The surface this binder covered on the bacterial sugar phosphatase YidA ran from a helix through a proline-rich loop into a short strand, with hydrophobic side chains lying among charged and polar ones. The binder was a 68-residue miniprotein that met this patch with its N-terminal loop and first helix. All structures and binding outcomes here were predictions from a modeled interface, not measurements.

Target sequence: MLMVKLVAVDIDGTLLTSARVISPATRAAIRDVLDRGVRVVLVTGRSFPHARPFAEELGLTTPLILHNGALMKDVAGRIFAAYRLPSETTRELIRRARAHRMGLVCFDDRDGEDHAVIEPIAPENEQLLRYVSQWRHPPEVVPDLLRYADHAVLALTTVDRWARARRFAEVIGEEFRGRVRVWRTEYPQRDMALLDFVSPECSKARALDHLARRWGIAPSEIMVVGDNRNDAEMFAYAGLGVVMGNAEEELKALGDYVTGTNDEDGLAQALRRFVLGEAPA

Starting binder, which served as the first lead: MYFDFDFDFFEFFDDEEFLKLFNAFLWGMYEIRSNPGLSDEEKEEALDELYDQFFKLLLEFRKSKKSN

Step 1, Tyr2Thr + Phe7Tyr in the binder's loop, was predicted to be harmless. Tyr2 had no steady partner, and the threonine only grazed target Glu113. Phe7 had brushed target Arg136, while the tyrosine made no lasting contact. Little was gained or lost at either position, and the starting design remained the current lead.

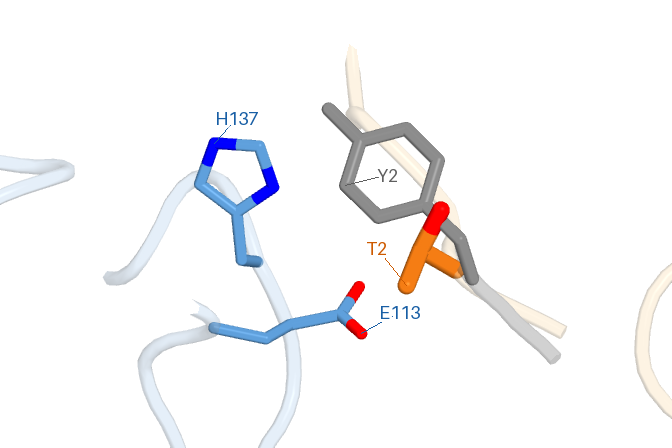
Tyr2Thr is shown near target Glu113 and His137, with the old side chain in gray, the new one in orange and target residues in blue. Throughout, dashed lines are the polar contacts of just the one model drawn; the discussion ignores those that don't recur across predictions.

Step 2 made Leu19Tyr + Phe22Leu in the first helix, and computed binding went down sharply. Leu19 had rested against target Leu129 and Arg130, and Phe22 against target Leu129, Val132 and Ser133. The variant could not be placed reliably, so its contacts were unknown. Enlarging one side chain while shrinking its neighbor may have spoiled their shared fit around Leu129. Both changes were dropped.

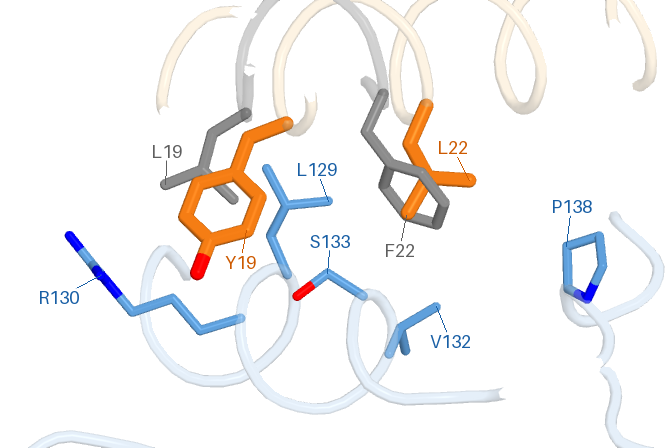
Leu19Tyr + Phe22Leu is shown with target Leu129, Arg130, Val132, Ser133 and Pro138.

For step 3, Phe10Asn + Asn23Lys, the predicted effect was strongly negative. In the current lead, Phe10 in the loop lay against target Gln134, and Asn23 in the first helix against target Leu129. No dependable binding arrangement emerged for the variant. Losing the ring or putting a long, charged lysine beside a leucine could have been responsible, but the two were not separated, and neither was kept.

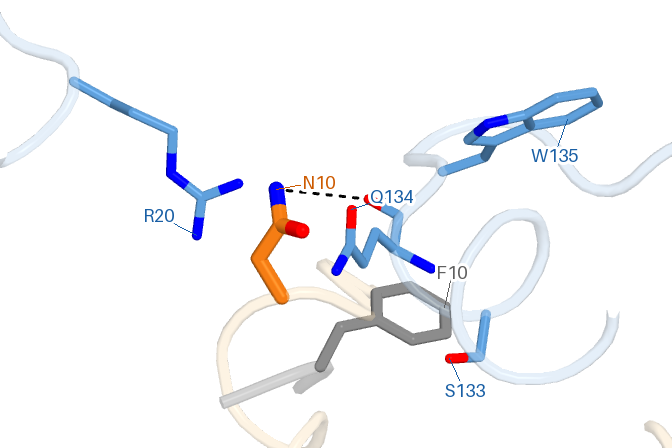
Phe10Asn is shown with target Arg20, Ser133, Gln134 and Trp135.

Step 4, Phe22Ser + Ser34Met in the first helix, was predicted to be harmful. Ser34 had only skimmed target Pro143, whereas Phe22 had covered the patch around target Leu129 and Val132. The variant's position on the target was uncertain. A small polar serine would probably leave that patch uncovered, though the methionine may also have contributed. The current lead stayed.

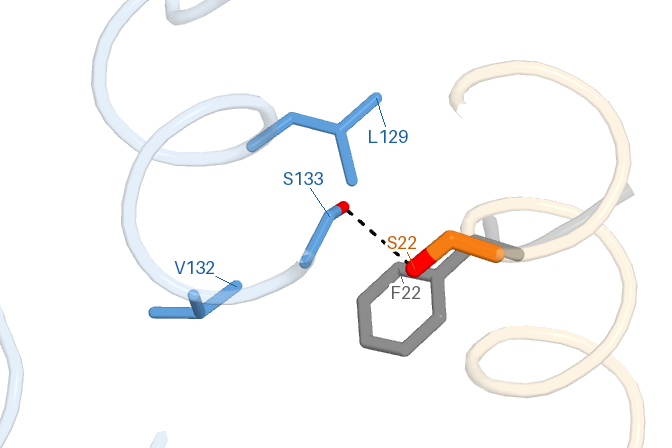
Phe22Ser is shown beside target Leu129, Val132 and Ser133.

With Phe5Trp + Leu19Phe in step 5, computed binding went down. Phe5 in the loop had leaned on target Pro138, and Leu19 in the helix on target Leu129 and Arg130. Both replacements were hydrophobic but bulkier, so crowding was a plausible cause, although there was no trustworthy model of the new contacts. The pair was discarded.

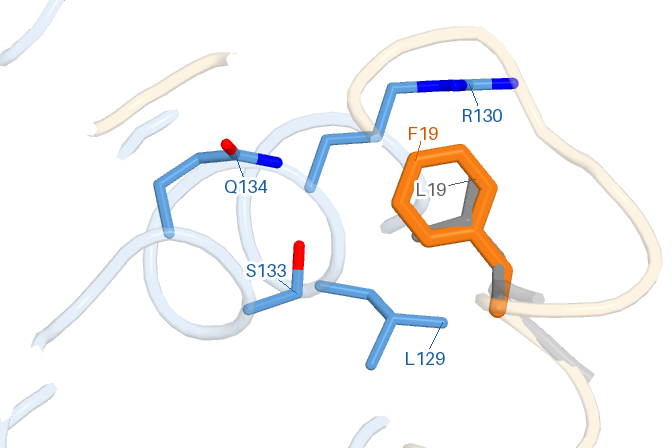
Leu19Phe is shown with target Leu129, Arg130, Ser133 and Gln134.

Step 6 combined Phe3Thr + Phe22Gln and was predicted to be very harmful. Phe3 in the loop had made only glancing contact with target His137 and Pro138, while glutamine put a polar amide where the helix had presented a ring to target Leu129 and Val132. The variant found no convincing placement. Position 22 was the likelier cause, given its closer packing, but neither change was tested alone or retained.

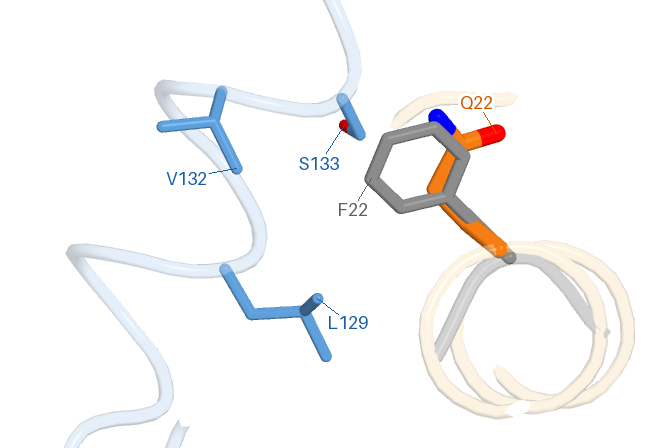
Phe22Gln is overlaid on the earlier design's pose, with target Leu129, Val132 and Ser133.

In step 7, Phe10Asp + Phe13Tyr in the loop had a neutral predicted effect. Position 10 exchanged packing against target Gln134 for a salt bridge to target Arg20. Tyr13 preserved the backbone hydrogen bond to target Arg130 and the packing against Arg130 and Gln134, and added a hydrogen bond to target Arg190. Polar contacts on a surface compete with water, which may explain why they brought no net gain. The current lead was unchanged.

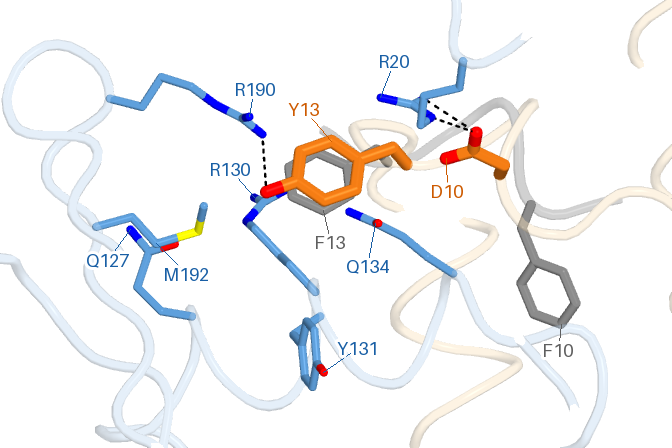
Phe10Asp + Phe13Tyr is shown among target residues including Arg20, Arg130, Gln134 and Arg190.

Step 8 put Phe22Trp + Leu26Gln into the first helix, and computed binding fell steeply. Phe22 had sat against the target helix, and Leu26, one turn along, against target Pro139 and Val141. The new contacts could not be assigned with confidence. Tryptophan may have been too large for its site, glutamine too polar for its own, or both. Neither went forward.

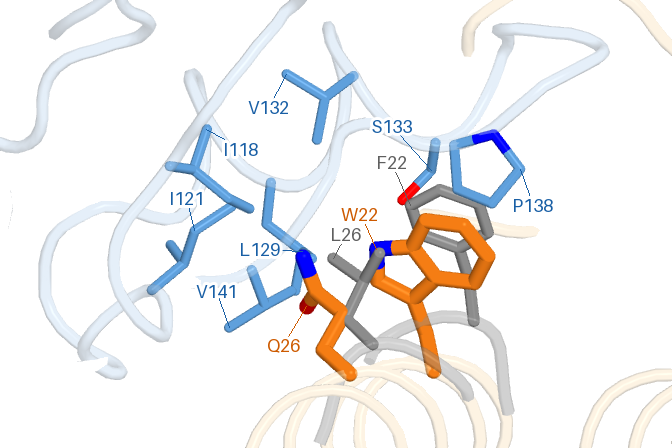
Phe22Trp + Leu26Gln is shown with target residues including Ile121, Leu129, Val132, Pro138 and Val141.

Step 9, Phe18Tyr + Leu58Val, was predicted to be helpful. Phe18 in the first helix had hardly reached target Ser133, but tyrosine packed against it and hydrogen-bonded to its backbone. Position 58, in the second helix, had no steady target contact before or after. The added hydroxyl was the more obvious explanation, although an indirect effect of the valine could not be excluded. This variant became the current lead.

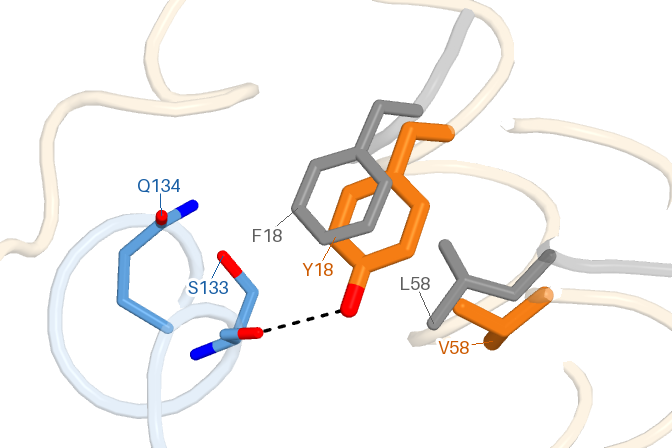
Phe18Tyr + Leu58Val is shown with target Ser133 and Gln134.

After Phe12Asp + Tyr30Phe in step 10, computed binding stayed about level. Loop position 12 lost a faint contact with target Gln134, while Phe30 in the first helix lay against target Pro120 and Pro143 as tyrosine had, suggesting that the hydroxyl was dispensable there. The binder shifted, and its Arg33 lost a salt bridge to target Glu140 without evident net cost. These changes were not adopted.

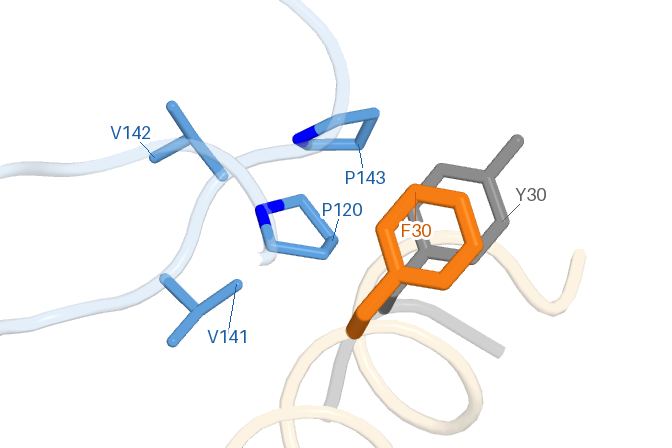
Tyr30Phe is shown with target Pro120, Val141, Val142 and Pro143.

Step 11 introduced Phe9Pro + Phe10Tyr in the loop, with a strongly positive predicted effect. Both phenylalanines had touched the current lead's target surface only lightly. Now Pro9 nestled against target Gln134 and Arg136, and Tyr10 against target Arg20 and Gln134. The binder also shifted: its Tyr2 packed against target Arg136 and its Phe3 formed backbone hydrogen bonds with that arginine, while its Arg33 lost the salt bridge to target Glu140. Proline restricts the backbone and may have held the loop in a shape suited to this surface. Both changes entered the current lead.

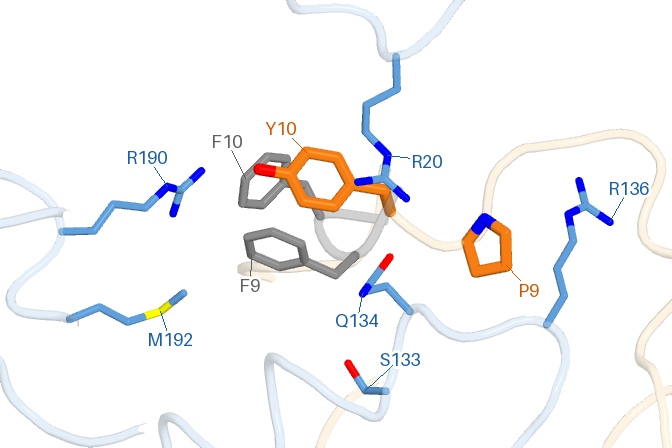
Phe9Pro + Phe10Tyr is shown with target residues including Arg20, Gln134, Arg136 and Arg190.

Step 12, the single reversion Tyr10Phe, was predicted to be harmless. Either ring packed against target Arg20 and Gln134. Because the previous gain survived without the tyrosine, it appeared to come mainly from Pro9. The current lead kept Tyr10.

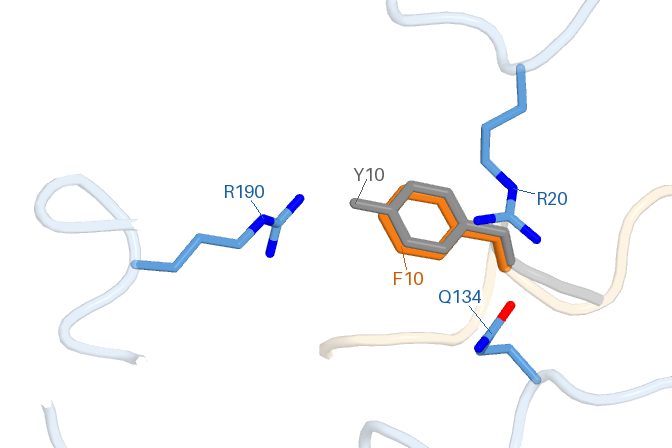
Tyr10Phe is shown with target Arg20, Gln134 and Arg190.

In step 13, Tyr10Leu + Tyr30Arg sent computed binding far down. Leu10 still met target Arg20 and Gln134, but Arg30 reached only target Pro120, giving up Val141 and Pro143. In the binder's loop, Tyr2 lost its packing and Phe3 a hydrogen bond with target Arg136, and Asp8 lost its salt bridge to target Arg20. A flexible, charged arginine probably suited the proline and valine patch poorly, though the leucine may have unsettled the loop. Both were left behind.

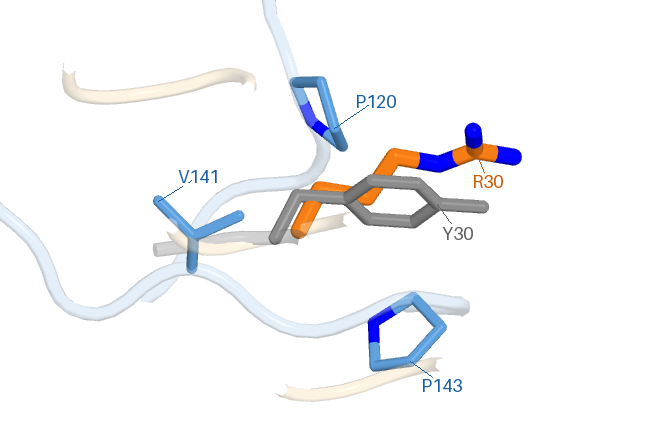
Tyr30Arg is shown with target Pro120, Val141 and Pro143.

Step 14 made Met29Gln in the first helix, and computed binding went up. Methionine had simply rested against target Val141. Glutamine kept that contact and hydrogen-bonded to the backbone of target Pro139 and Val141, probably because it offered an amide at a similar reach. Binder Tyr2 also gained packing with target Pro53, and binder Phe22 with target Pro138. The change was carried forward.

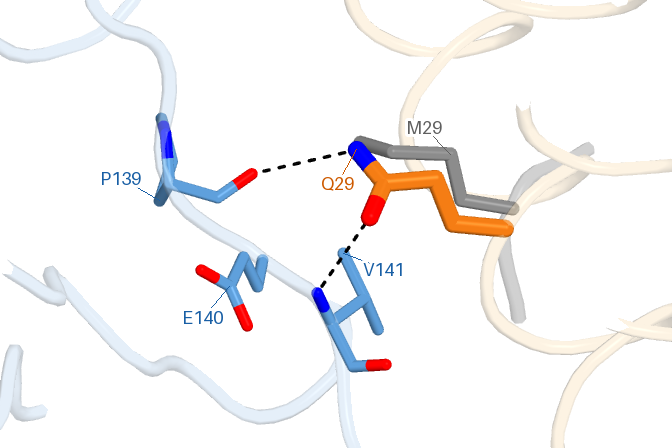
Met29Gln is shown with target Pro139, Glu140 and Val141.

The best design overall carried Phe9Pro + Phe10Tyr + Phe18Tyr + Met29Gln + Leu58Val. It had a confidently modeled interface, and its predicted binding was far better than that of the starting binder.

Final sequence: MYFDFDFDPYEFFDDEEYLKLFNAFLWGQYEIRSNPGLSDEEKEEALDELYDQFFKLVLEFRKSKKSN

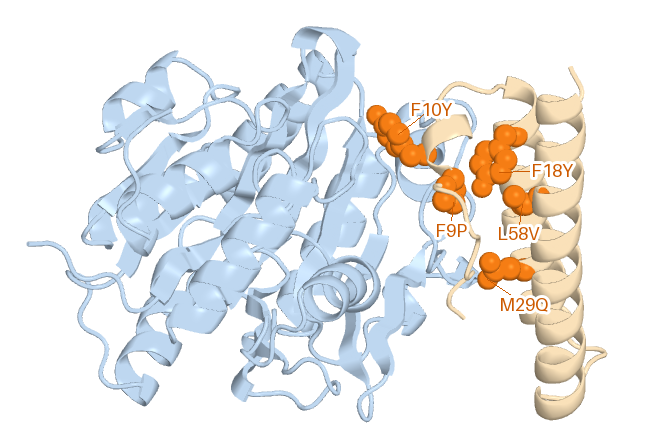
The whole final complex is shown with the target in pale blue, the binder in pale orange and side chains that differ from the start as orange spheres.

For this face of YidA, the predictions favored a binder helix with closely fitted hydrophobic side chains: Leu19 and Phe22 around target Leu129, Leu26 against target Ile121 and Val141, and an aromatic ring at position 30 against target Pro120 and Pro143. They also favored side chains that could both pack and hydrogen-bond to the target backbone, namely Gln29 and probably Tyr18. In the binder's loop they favored proline at position 9, accompanied by backbone hydrogen bonds to target Arg136, and accepted either phenylalanine or tyrosine at position 10. Binder Asp14 and Glu16 paired with target Arg130, although neither was varied.

The changes to avoid, each seen only alongside a second change, were replacing Phe22, enlarging Leu19, and putting lysine at position 23, glutamine at 26 or arginine at 30. New polar contacts to the target's arginine side chains did not by themselves guarantee a gain, and the predictions favored adding hydrogen bonds to the target backbone while preserving the hydrophobic fit.